# Mutating an antibody Fv against a RidA family protein

Target, a RidA family protein from Eubacteriales: MAIRRFESNGRYSKVVEHNGILYISGQVCKDPSGDIKAQTAQTLERIEEALLKYGSDKEHMLSATVYIKDMALFKEMNSVYDAWVVKDNEPARACVEAKLASPSILVEISCIAAVK

Starting Fv, with each chain numbered sequentially: VH: DVQLQESGPSLVKPSQTLSLTCSVTGDSIRHYSWSWIRKFPGNRLEYMGYVLVNIFPFYNPSLKSRISITRDTSKNQYYLDLNSVTTEDTATYYCANILLGYWGQGTLVTVSA VL: DIVLTQSPATLSVTPGNSVSLSCRASQSVDDNLHWYQQKSHESPRLLIKFADQRASGIPSRFSGSGSGTDFTLSINSVETEDFGMYFCQQRGYAPRTFGGGTKLEIK

All structures and binding outcomes here are predictions, with no experimental affinity data behind them.

1. The predicted consequence of heavy-chain F56N and L100A with light-chain Q53G was weakened binding. F56 had rested against target K37, A38, A41 and V80, and L100 against target L52, while Q53 only grazed target K53. The mutant could not be placed reliably, but losing large nonpolar side chains was a plausible cause. The starting Fv remained the working design.

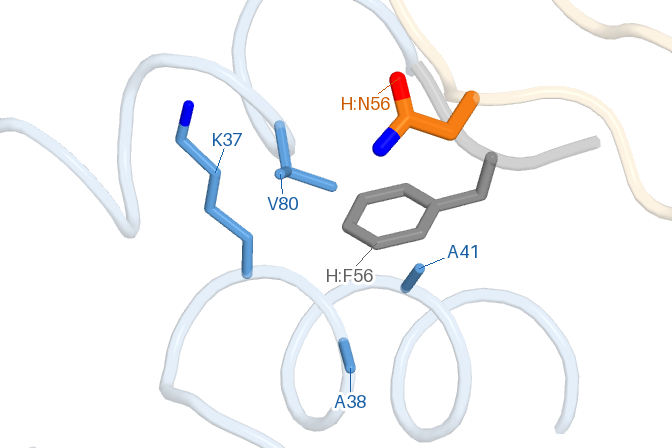
Heavy-chain F56N overlaid on the earlier pose near target K37, A38, A41 and V80, with the old side chain gray, the new one orange and target residues blue. These views use one predicted model apiece and draw its polar contacts as dashes; a bond that most other predictions lack is treated as absent in the text.

2. Heavy-chain R30L and I55V with light-chain F50N rendered the Fv less potent in the prediction and were dropped. R30 had made only glancing contacts, whereas I55 lay against target V80 and A83, and F50 against target K53. Losing the aromatic ring may have mattered, though the mutant's uncertain placement left this open.

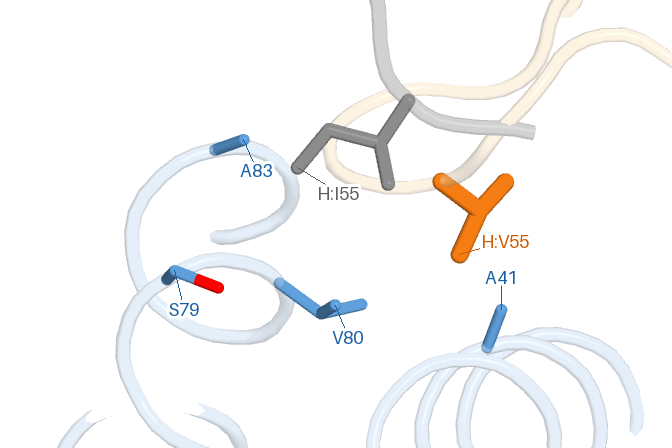
Heavy-chain I55V overlaid on the earlier pose near target A41, S79, V80 and A83.

3. With heavy-chain Y50F and V53F and light-chain R96K, the Fv was expected to bind less strongly. Y50 and R96 had held target E45 by a hydrogen bond and a salt bridge, respectively, and V53 had nestled against target A83 and W84. No dependable binding geometry emerged, but F50 lacked the bonding hydroxyl and F53 may have been too bulky. The mutant was set aside.

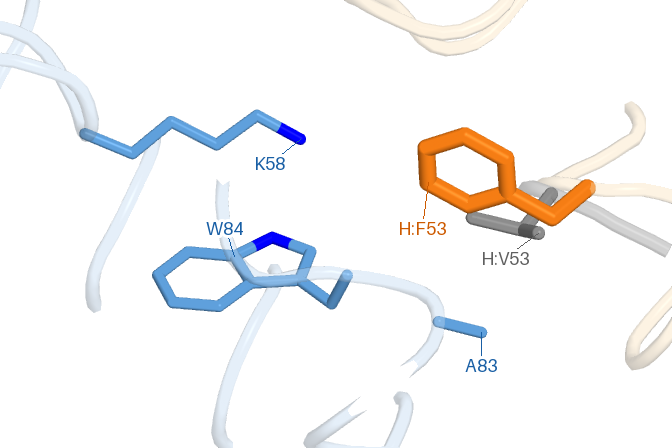
Heavy-chain V53F near target K58, A83 and W84.

4. Applied together, heavy-chain H31N and F56Y were predicted to benefit binding. H31 had made a backbone hydrogen bond to target K58 and leaned on target V86, but N31 merely brushed K58. Y56 still packed against target K37 and A38, though no longer against A41 or V80. These sparser contacts did not explain the gain. The mutant became the working design.

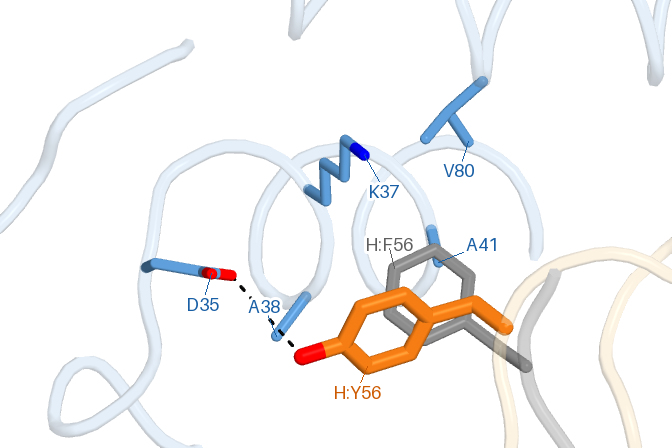
Heavy-chain F56Y near target D35, K37, A38, A41 and V80.

5. The form carrying heavy-chain S33F and I55V and light-chain G92E was predicted to outperform the working design, and replaced it. Where S33 had no lasting contact, F33 packed against target A41, E45 and W84, spanning two helices. E92 turned a faint contact with target K30 into a salt bridge and a backbone hydrogen bond. These additions probably outweighed some packing lost at heavy-chain L52, V53 and Y56, and at V55, which kept target V80 but released A83.

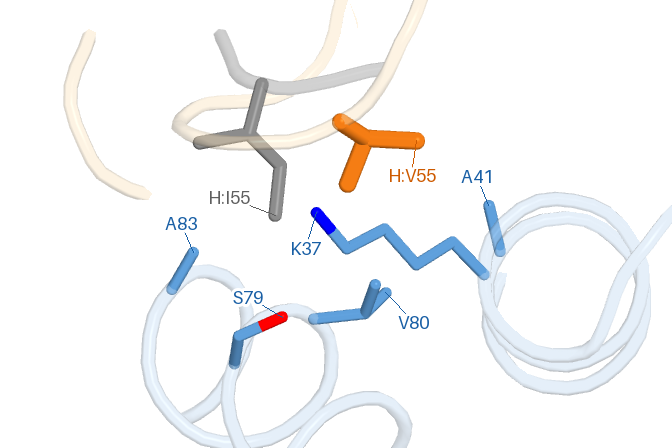
Heavy-chain I55V near target K37, A41, S79, V80 and A83.

6. Binding was modelled for heavy-chain Y50S with light-chain D31P, and the result was a loss relative to the working design, which stayed. S50 gave up the tyrosine's light contacts with target Q42 and E45. P31 packed against target K53 but could not form the aspartate's salt bridge, a likely cost that new packing of heavy-chain F58 on target Q42 did not offset.

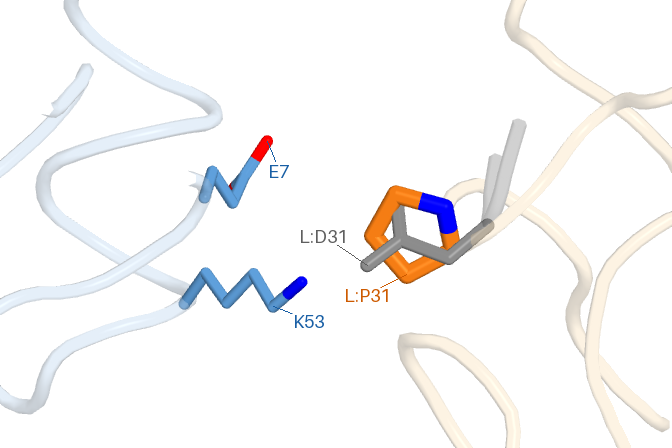
Light-chain D31P near target E7 and K53.

7. The computed consequence of heavy-chain L99Y with light-chain D31K was greatly weakened binding, and neither was kept. L99 had lain against target E48 and E49. Y99 instead hydrogen-bonded to target E45 and packed on E45, E49 and L52, while heavy-chain L100 lost target L52. K31 replaced the salt bridge to target K53 with a slight contact between like charges, which probably contributed.

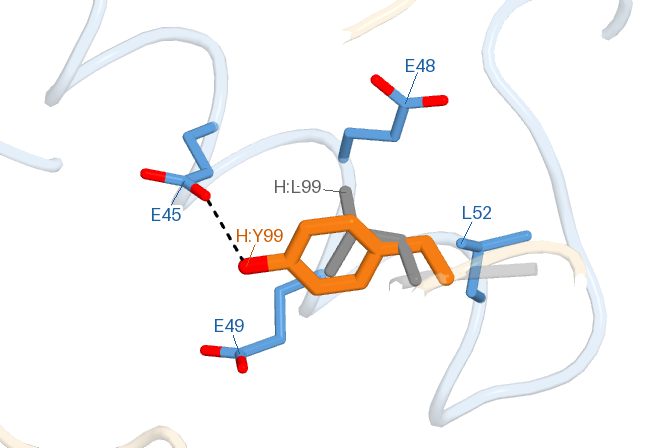
Heavy-chain L99Y near target E45, E48, E49 and L52.

8. Light-chain D31E and N32D rendered the Fv less potent by prediction and were not adopted. E31 preserved the salt bridge to target K53. D32 gained one to target K30 but put a negative charge beside target E49, which N32 had only skimmed. That repulsion, and heavy-chain L52 losing target W84, may have outweighed the new pairing.

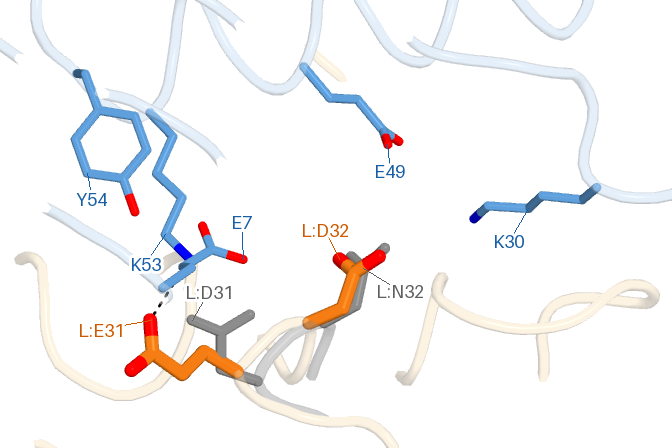
Light-chain D31E and N32D near target E7, K30, E49, K53 and Y54.

9. Given heavy-chain F33Y and light-chain D31K, the Fv was expected to bind far less strongly, so the working design stood. The mutant's position on the target was uncertain. Y33 added a hydroxyl where F33 had fitted against target A41, E45 and W84, and K31 again removed the acidic partner of target K53. Both D31K mutants fared badly, which cast suspicion on the charge reversal without isolating it.

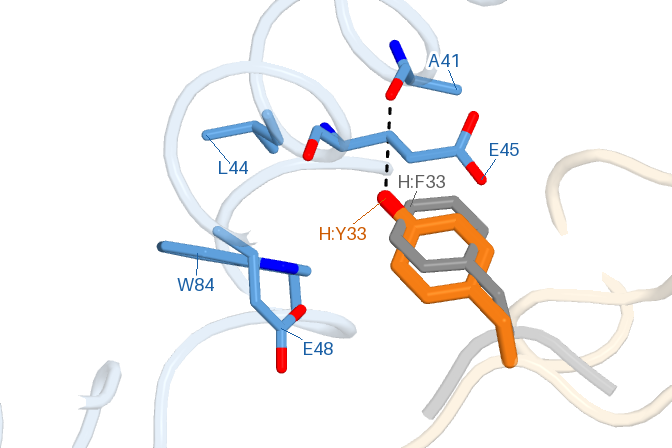
Heavy-chain F33Y near target A41, L44, E45, E48 and W84.

10. Applied to the working design, heavy-chain Y50D and light-chain D31N were predicted to be detrimental and were discarded. D50 brought a like charge near target E45, where tyrosine had been neutral, and N31 reduced the salt bridge with target K53 to a hydrogen bond. Both plausibly worsened the charge match. Heavy-chain F33 also lost target A41.

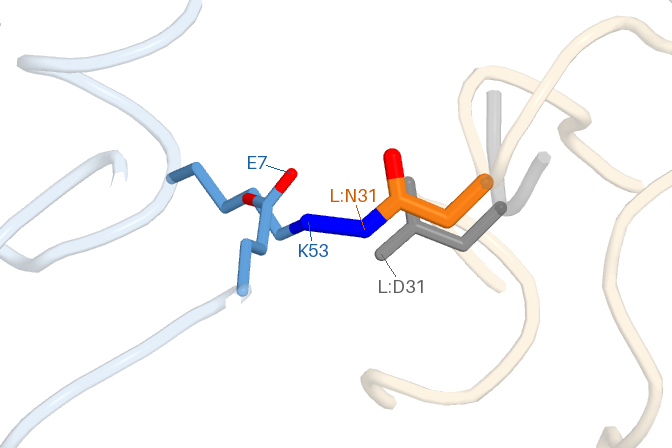
Light-chain D31N near target E7 and K53.

11. The light-chain D31E and R96K form performed better than the working design in the model and succeeded it. E31 kept the salt bridge to target K53 and added packing, perhaps through its greater reach, while K96 maintained the pairing with target E45. Light-chain E92 exchanged its backbone hydrogen bond to target K30 for a salt bridge to target R46, and light-chain Y93 settled against K30. Heavy-chain N31 formed a backbone hydrogen bond with target A83. Both mutations had appeared in losing mutants, so their context evidently mattered.

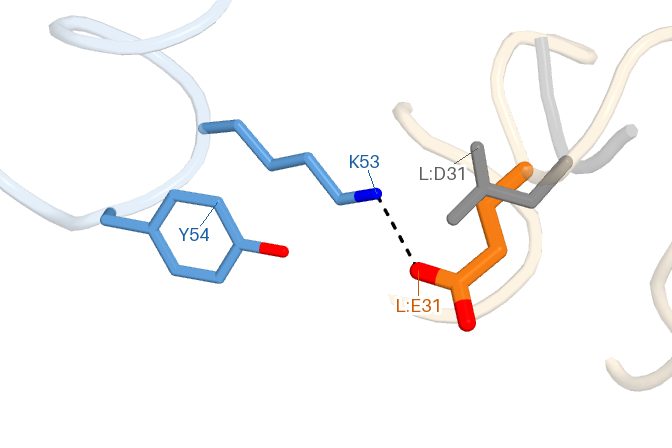
Light-chain D31E near target K53 and Y54.

12. Binding was computed for heavy-chain Y32K and I98F with light-chain A94T, and the result was a gain, giving a new working design. K32 lost a marginal contact with target K58, residue 98 made no stable contact before or after, and T94 just reached target Q42. Any benefit was probably indirect: light-chain R91 gained a salt bridge to target E49, although heavy-chain L100 left target L52.

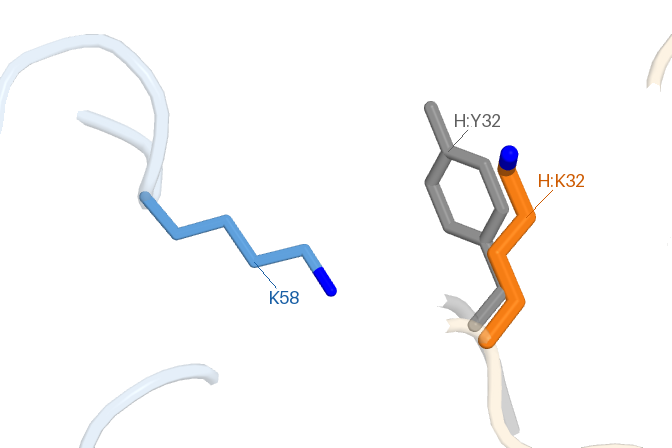
Heavy-chain Y32K near target K58.

13. The predicted consequence of heavy-chain L52W with light-chain F50Y was much weaker binding, and both were rejected. W52 extended the leucine's packing from target W84 to A41, V80 and A83. Y50 kept its packing on target E49 and K53 and added a hydrogen bond to E49. However, heavy-chain N31 lost target W84, and light-chain Q53 lost its hydrogen bond to the target K53 backbone. The larger rings may have displaced their neighbors.

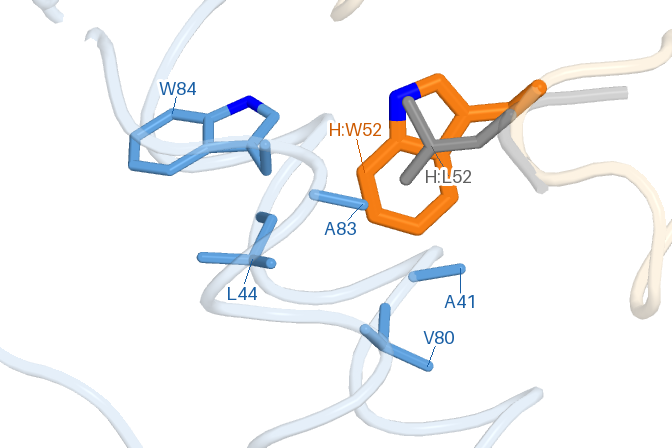
Heavy-chain L52W near target A41, L44, V80, A83 and W84.

14. Heavy-chain R30A and V53G with light-chain A55V rendered the Fv more potent in the prediction and were carried forward. Heavy-chain residue 30 and light-chain residue 55 had no persistent target contact in either form, and G53 only skimmed target A83, against which valine had packed. Removing bulk may have let the loop settle, since heavy-chain V55 gained target S79. Heavy-chain L100 also regained target L52, while light-chain R91 lost its salt bridge.

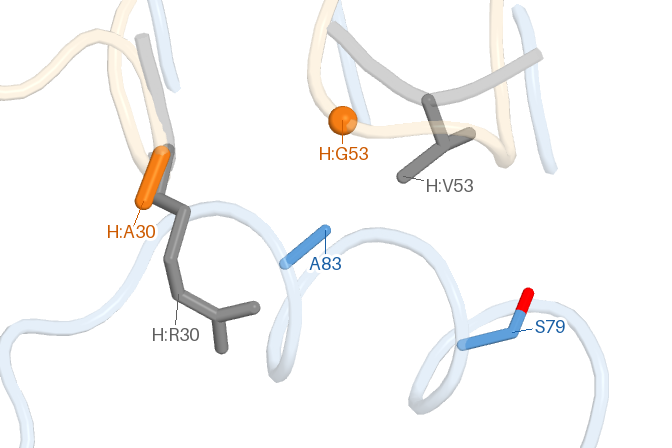
Heavy-chain V53G and R30A near target S79 and A83.

15. With heavy-chain G53I and light-chain E92Y, the Fv was expected to bind much less strongly, and the working design was retained. I53 touched target A83 as faintly as glycine had. Y92 packed on target K30 and hydrogen-bonded to it, but forfeited the salt bridges to target K30 and R46. Losing the acid beside this basic patch was the likeliest explanation.

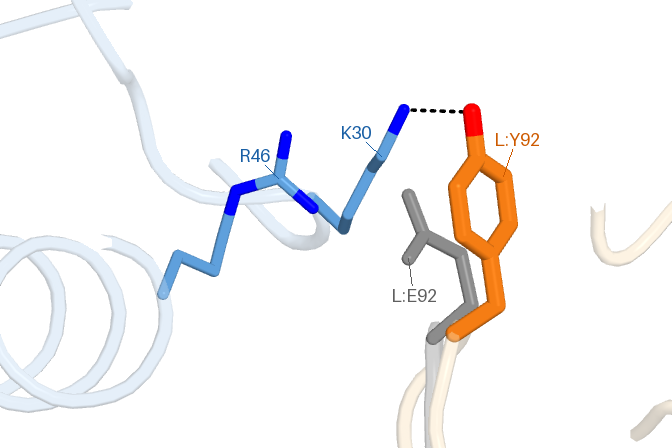
Light-chain E92Y near target K30 and R46.

16. Applied together, heavy-chain Y50L and P57A were predicted to be beneficial and entered the working design. L50 grazed target E45 where tyrosine had grazed target A41, and residue 57 stayed clear of the target. Heavy-chain F33 recovered target A41 and light-chain R91 its salt bridge to target E49, while heavy-chain L100 lost target L52. This suggested a better fit of the surrounding residues, though neither mutation could be credited alone.

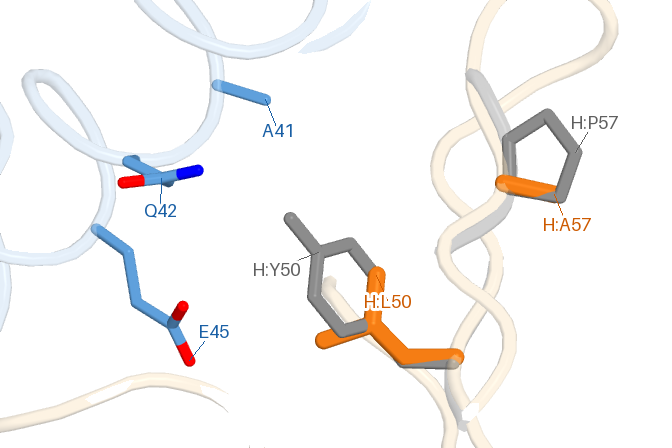
Heavy-chain Y50L and P57A near target A41, Q42 and E45.

Mutant 16 was the best design overall, with a confidently modelled interface and far better predicted binding than the starting Fv.

Final sequence: VH: DVQLQESGPSLVKPSQTLSLTCSVTGDSIANKFWSWIRKFPGNRLEYMGLVLGNVYAFYNPSLKSRISITRDTSKNQYYLDLNSVTTEDTATYYCANFLLGYWGQGTLVTVSA VL: DIVLTQSPATLSVTPGNSVSLSCRASQSVDENLHWYQQKSHESPRLLIKFADQRVSGIPSRFSGSGSGTDFTLSINSVETEDFGMYFCQQREYTPKTFGGGTKLEIK

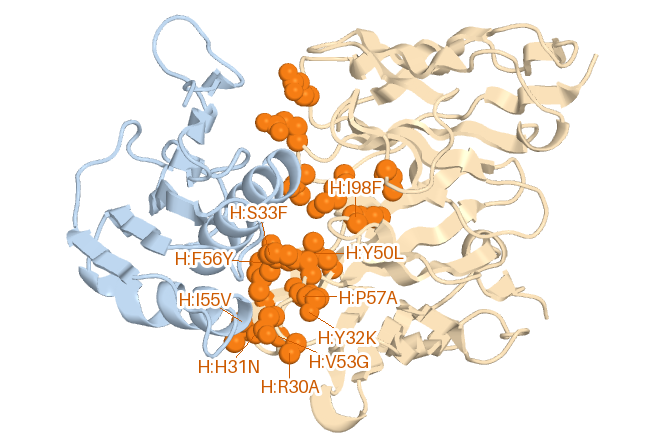
The final complex, with the target pale blue, the Fv pale orange and side chains that differ from the start as orange spheres.

Although mutations were never tested singly, the predictions favored nonpolar packing across the target helices bearing A41 and W84. Heavy-chain F33 and Y56 supplied aromatic rings, L52 and V55 supplied moderate aliphatic side chains, and glycine sufficed at 53. Heavy-chain L99 covered target E48 and E49, and light-chain F50 covered target E49 and K53.

The predictions also favored complementary charges from the light chain: acids at 31 for target K53 and at 92 for target K30 and R46, and bases at 91 for target E49 and at 96 for target E45, with neutral N32 hydrogen-bonding to E49. They disfavored mutants that removed or reversed those acids, placed new acids beside target E45 or E49, or put bulkier side chains at heavy-chain 52, 53 or 99, even when these made extra contacts.